User: The target is a Roadblock/LAMTOR2 domain-containing protein from Paraburkholderia.

Target sequence: MTDDHNLAGDRAEQVPESLQTLAAYLERSLDAATSVVMMRHTTEVCTVYLGDPEGSREDLKQIGAISASLANGVLESTSSGVNLMQIRGQAYRFARSFTQVDGMAAVVFSTE

Starting antibody Fv, numbered sequentially along each chain: VH: QVQLVQSGAEVKKPGSSVKVSCKASGYTFSDYAISWVRQAPGQGLEYLGYILVKYGFANYNEKFKGRVTITADKSTSTAYMELSSLRSEDTAVYYCARSDYDFFYIDSPDVWGQGTMVTVSS VL: DVVMTQSPLSLPVTLGQPASISCRSSQSLLQSDGNNYLNWFQQRPGQSPRRLIYKGSNRDSGVPDRFSGSGSGTDFTLKISRVEAEDVGVYYCMQSIKTLHTFGQGTKLEIK

All structures and changes in binding here are computed, and none is confirmed by measurement.

What happens with aspartate in place of light Gln31?

Model: The glutamine, in CDR-L1, only grazes target His41, Thr42 and Thr43. The mutation is predicted to strengthen binding, and this mutant becomes the reference. Aspartate rests against target Thr43 and hydrogen-bonds to its side chain and backbone, so a short carboxylate seems well placed for this loop's donors.

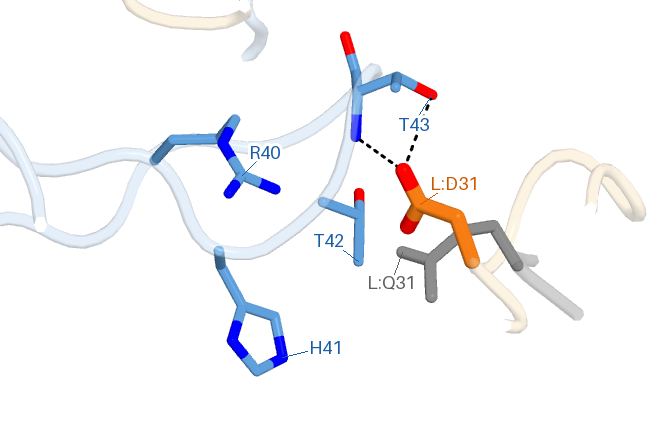
Aspartate (orange) in place of light Gln31 (gray), with target Arg40 through Thr43 (blue). The close-ups each come from a single predicted structure, whose polar contacts are dashed; only those that persist from model to model count as bonds in the text.

User: What about phenylalanine in place of heavy Asp102, with asparagine in place of heavy Tyr105?

Model: Both sit in CDR-H3, where the aspartate hydrogen-bonds to target Asn72 and the tyrosine leans on target Arg40. The pair is far superior by the score and joins the reference. Phenylalanine covers Ala68, Ser69 and Asn72 on a target helix, while asparagine hydrogen-bonds to target Arg40 and the Thr43 backbone. Elsewhere, heavy Tyr55 gains target Leu75, though heavy Phe104 loses target Val107. More buried surface and better polar pairing may both help, but their contributions cannot be separated.

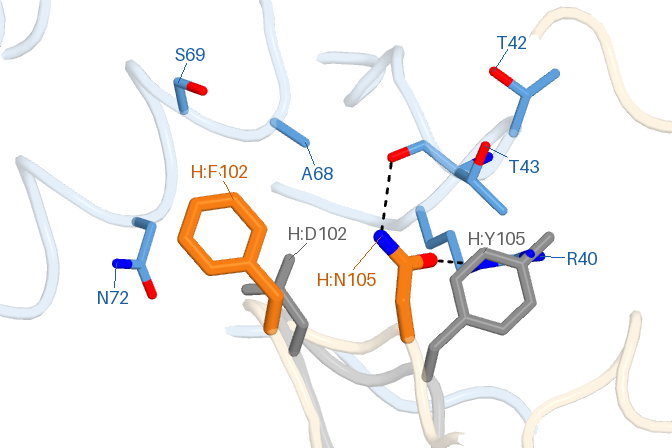
Phenylalanine and asparagine in place of heavy Asp102 and Tyr105, with target Arg40, Thr43, Ala68 and Asn72.

User: And valine in place of heavy Phe103?

Model: This CDR-H3 ring lies against target Cys46, Ala71, Asn72 and Leu75. Valine is predicted to diminish binding, so phenylalanine stays. Of those partners, valine keeps only Ala71 and Asn72, and is probably too short to fill the hydrophobic space between helix and strand.

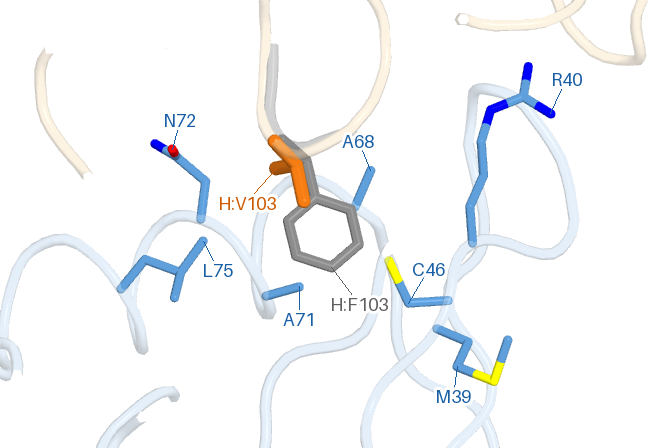
Valine in place of heavy Phe103, with target Cys46, Ala71, Asn72 and Leu75.

User: How does threonine fare in place of light Asp31?

Model: The aspartate holds target Thr43 through side-chain and backbone hydrogen bonds. Threonine is predicted to weaken binding greatly and is dropped. No reliable model of the complex emerges, so blaming the missing carboxylate is only an inference.

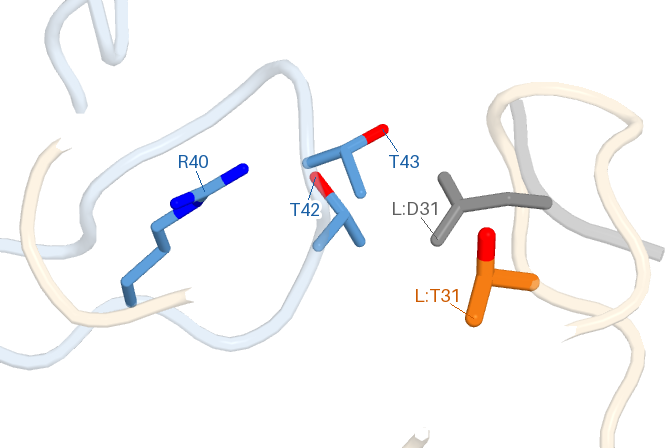
Threonine in place of light Asp31, with target Arg40, Thr42 and Thr43.

User: And asparagine in place of light Asp31?

Model: The same bonds to target Thr43 are at stake. By the score, this mutant is far inferior to the reference, which stands. Its placement is too uncertain to read contacts from, but asparagine is about the size of aspartate, which suggests that charge matters.

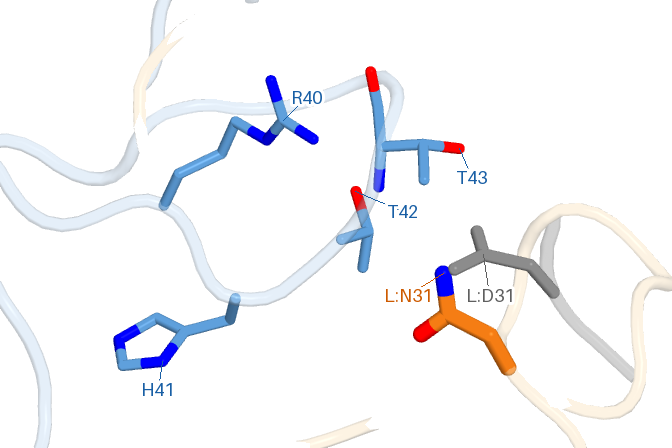
Asparagine in place of light Asp31, with target Arg40 through Thr43.

User: What about leucine in place of light Ile97, plus asparagine in place of light Thr99?

Model: In CDR-L3, the isoleucine's backbone hydrogen-bonds to target Arg40, which the threonine just brushes. Together the mutations are predicted to diminish binding, and neither is kept. Leucine preserves the backbone bond and asparagine finds no lasting partner, so the contacts do little to explain the decline.

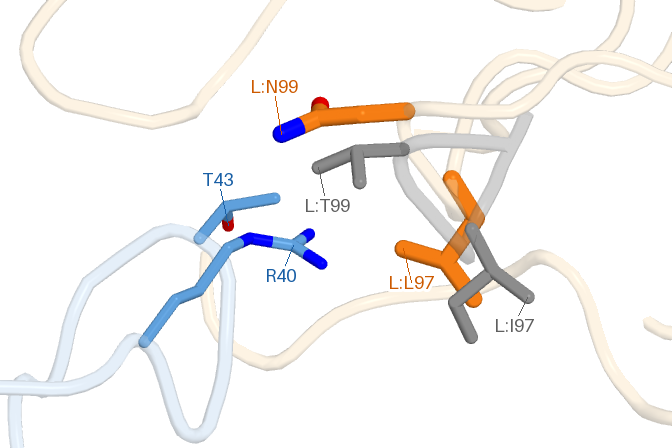
Leucine and asparagine in place of light Ile97 and Thr99, with target Arg40 and Thr43.

User: What comes of phenylalanine in place of heavy Tyr55, with isoleucine in place of heavy Asn105?

Model: The CDR-H2 tyrosine rests on target Leu75 and Phe98, and the asparagine bonds to target Arg40 and the Thr43 backbone. This pair is predicted to weaken binding sharply, leaving the reference unchanged. The modelled complex is unreliable. Both mutations remove hydrogen-bonding groups, and either or both could be responsible.

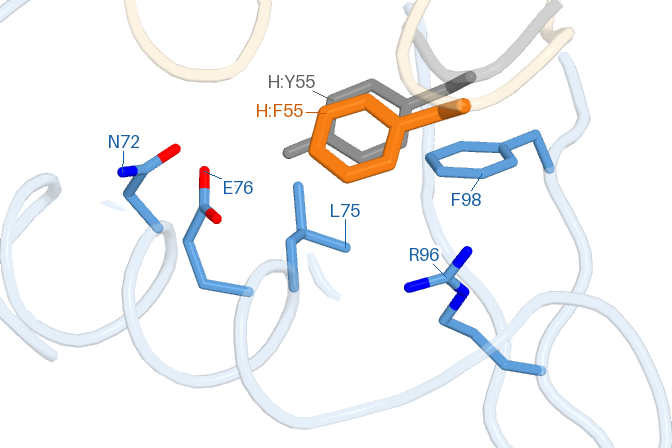
Phenylalanine in place of heavy Tyr55, with target Leu75, Arg96 and Phe98.

User: How about arginine in place of light Ser32, with leucine in place of light Ile97?

Model: The CDR-L1 serine hydrogen-bonds to target Thr42 and Glu44, and the isoleucine's backbone to target Arg40. The mutant is much inferior by the score and is set aside. The antibody shifts: arginine lies on target His41 near target Arg57, leucine merely skims target Met104, and heavy Phe57 loses target Thr99, Gln100 and Ala105. Lost contacts and repulsion between the arginines may outweigh a new salt bridge from light Asp33 to target Arg40, though neither mutation is isolated.

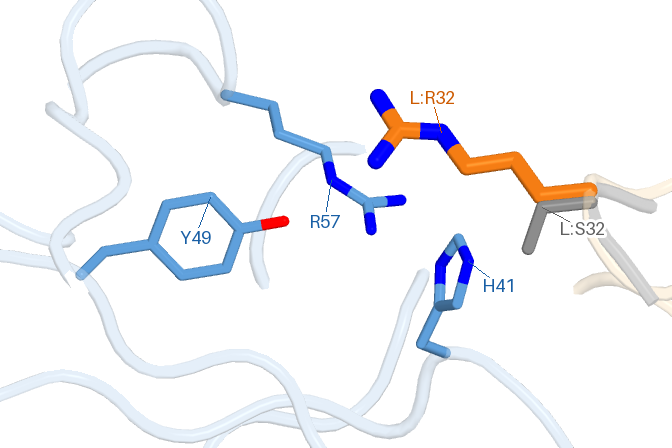
Arginine in place of light Ser32, with the reference overlaid on the new pose, near target His41 and Arg57.

User: What does serine do in place of heavy Ala58?

Model: This CDR-H2 alanine bonds through its backbone to target Gln100. Predicted binding is essentially unchanged, so alanine stays. Serine makes the same bond, presumably because it needs only the main chain.

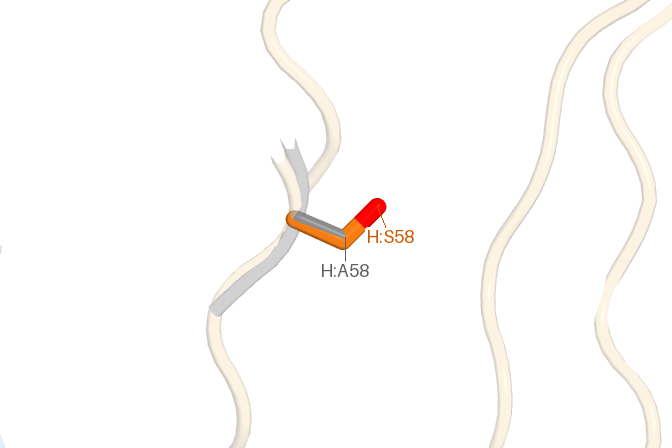
Serine in place of heavy Ala58, with no target residue close enough to draw.

User: And aspartate in place of heavy Tyr55?

Model: The tyrosine contacts target Leu75 and Phe98. Aspartate is predicted to diminish binding severely and is not adopted. No dependable arrangement is found, but a small charged group is probably a poor partner for these hydrophobic residues.

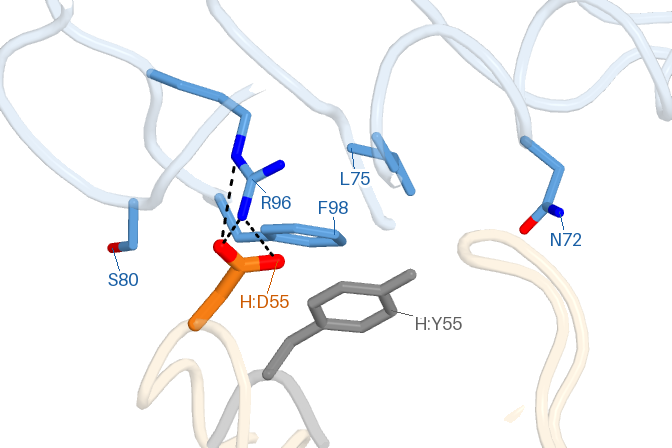
Aspartate in place of heavy Tyr55, with target Leu75, Arg96 and Phe98.

User: What about glutamine in place of light Asp31?

Model: This exchanges the partner of target Thr43 for the starting residue. The result is far inferior by the score, so aspartate remains. The new contacts are uncertain, but a longer, neutral side chain plausibly fits the loop less well.

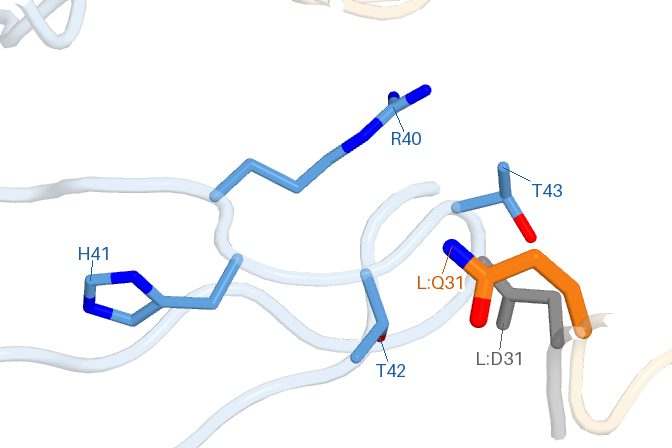
Glutamine in place of light Asp31, with target Arg40 through Thr43.

User: And aspartate in place of light Thr99?

Model: The threonine makes only glancing contact with target Arg40. The mutation is predicted to boost binding and enters the reference. Aspartate just brushes target Ala105, so its direct contacts do not explain the gain. Longer-range attraction to target Arg40 is one possibility.

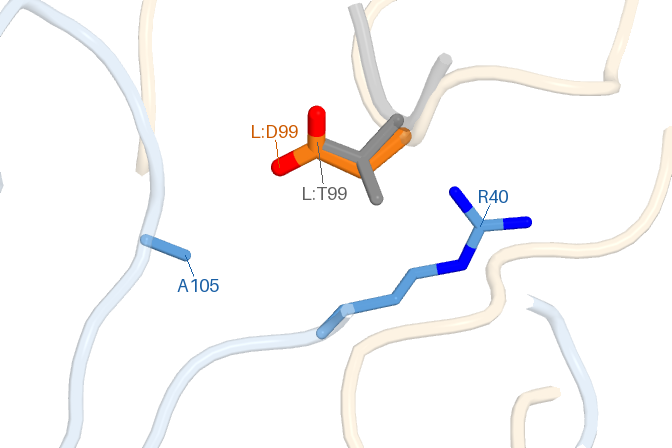
Aspartate in place of light Thr99, with target Arg40 and Ala105.

User: How does tryptophan fare in place of heavy Tyr55?

Model: The tyrosine still sits on target Leu75 and Phe98. Tryptophan is predicted to weaken binding greatly, and the reference holds. It keeps both partners and adds target Glu76, which also forms a salt bridge with heavy Lys54. However, heavy Phe57 and Ala58 lose target Gln100, and heavy Asn59 loses its bond to target Gly103. The larger ring may displace the rest of CDR-H2.

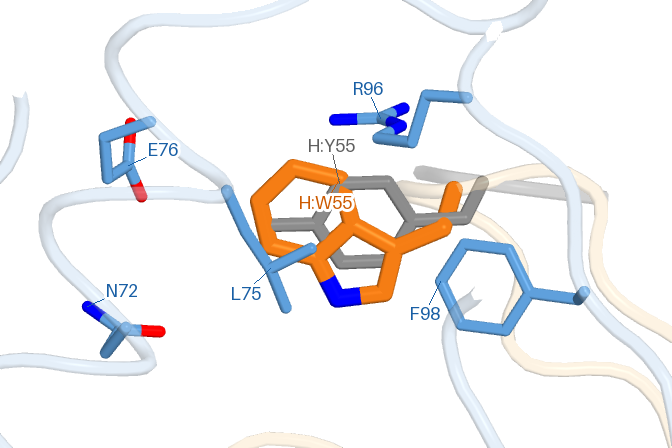
Tryptophan in place of heavy Tyr55, with target Leu75, Glu76 and Phe98.

User: What about valine in place of light Tyr37?

Model: This CDR-L1 tyrosine presses against target Thr43. The mutant is inferior by the score and is not kept. Valine has no stable contact, and the antibody moves, with CDR-H3 gaining contacts as CDR-H2 loses some. The ring may help set the antibody's orientation.

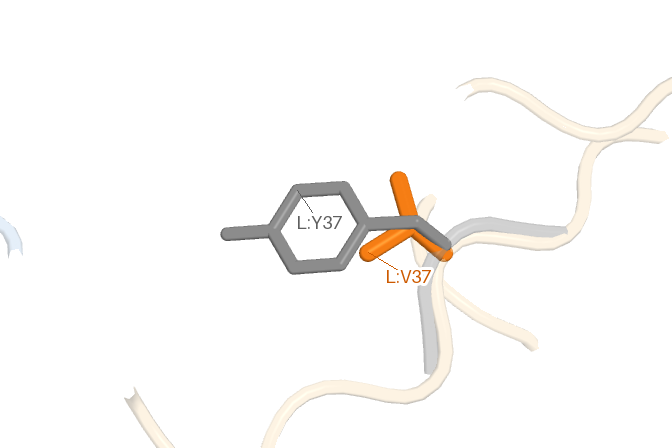
Valine in place of light Tyr37, with the reference overlaid on the new pose and no target residue close enough to draw.

User: And tyrosine in place of light Asp31?

Model: In the current reference, the aspartate bonds to target Thr43 and also forms a salt bridge with target Arg40. Tyrosine is predicted to diminish binding steeply, so aspartate is retained. The new residue lies against target Arg40 and His41 and bonds to their backbones, while heavy Phe57 and Ala58 lose target Gln100. These new bonds apparently cannot replace the charge and the hold on target Thr43.

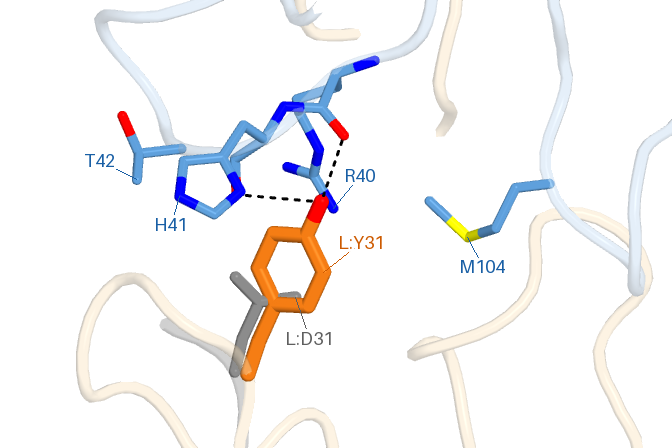
Tyrosine in place of light Asp31, with the reference overlaid on the new pose, near target Arg40 and His41.

User: Which design is best overall, and what does this target want?

Model: The best carries light Asp31 and Asp99 with heavy Phe102 and Asn105. It is far superior to the start by the score, and its interface is modelled with confidence.

Its sequence: VH: QVQLVQSGAEVKKPGSSVKVSCKASGYTFSDYAISWVRQAPGQGLEYLGYILVKYGFANYNEKFKGRVTITADKSTSTAYMELSSLRSEDTAVYYCARSDYFFFNIDSPDVWGQGTMVTVSS VL: DVVMTQSPLSLPVTLGQPASISCRSSQSLLDSDGNNYLNWFQQRPGQSPRRLIYKGSNRDSGVPDRFSGSGSGTDFTLKISRVEAEDVGVYYCMQSIKDLHTFGQGTKLEIK

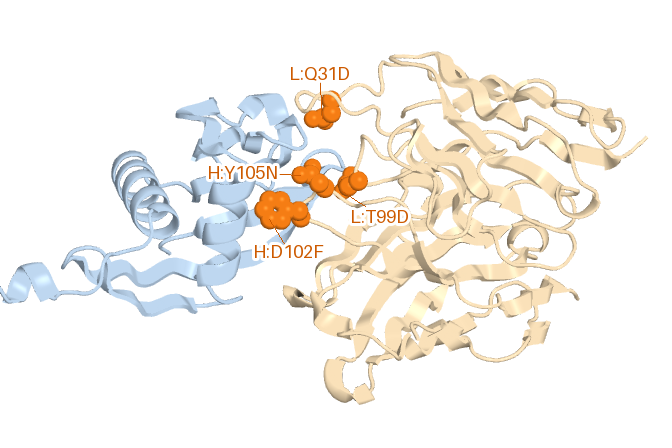
The whole complex, with target pale blue, antibody pale orange and side chains that differ from the start as orange spheres.

The predictions favor aromatic heavy-chain residues over the target's helix and strands. Heavy Phe102 covers target Ala68 and Asn72, heavy Phe103 reaches target Cys46 and Leu75, and heavy Tyr55, Phe57 and Phe104 gather around target Phe98.

From target Arg40 to Glu44, they favor short polar side chains, most clearly light Asp31, which outperforms every alternative tried. Light Ser32, light Asp33 and heavy Asn105 add hydrogen bonds, light Tyr37 rests on target Thr43, and aspartate is preferred at light position 99 despite little contact.

They disfavor neutral residues at light 31, shrinking heavy Phe103 or light Tyr37 to valine, and aspartate or tryptophan at heavy 55. Positive charge near target Arg57 may also be costly, as may new contacts that loosen CDR-H2 from target Gln100.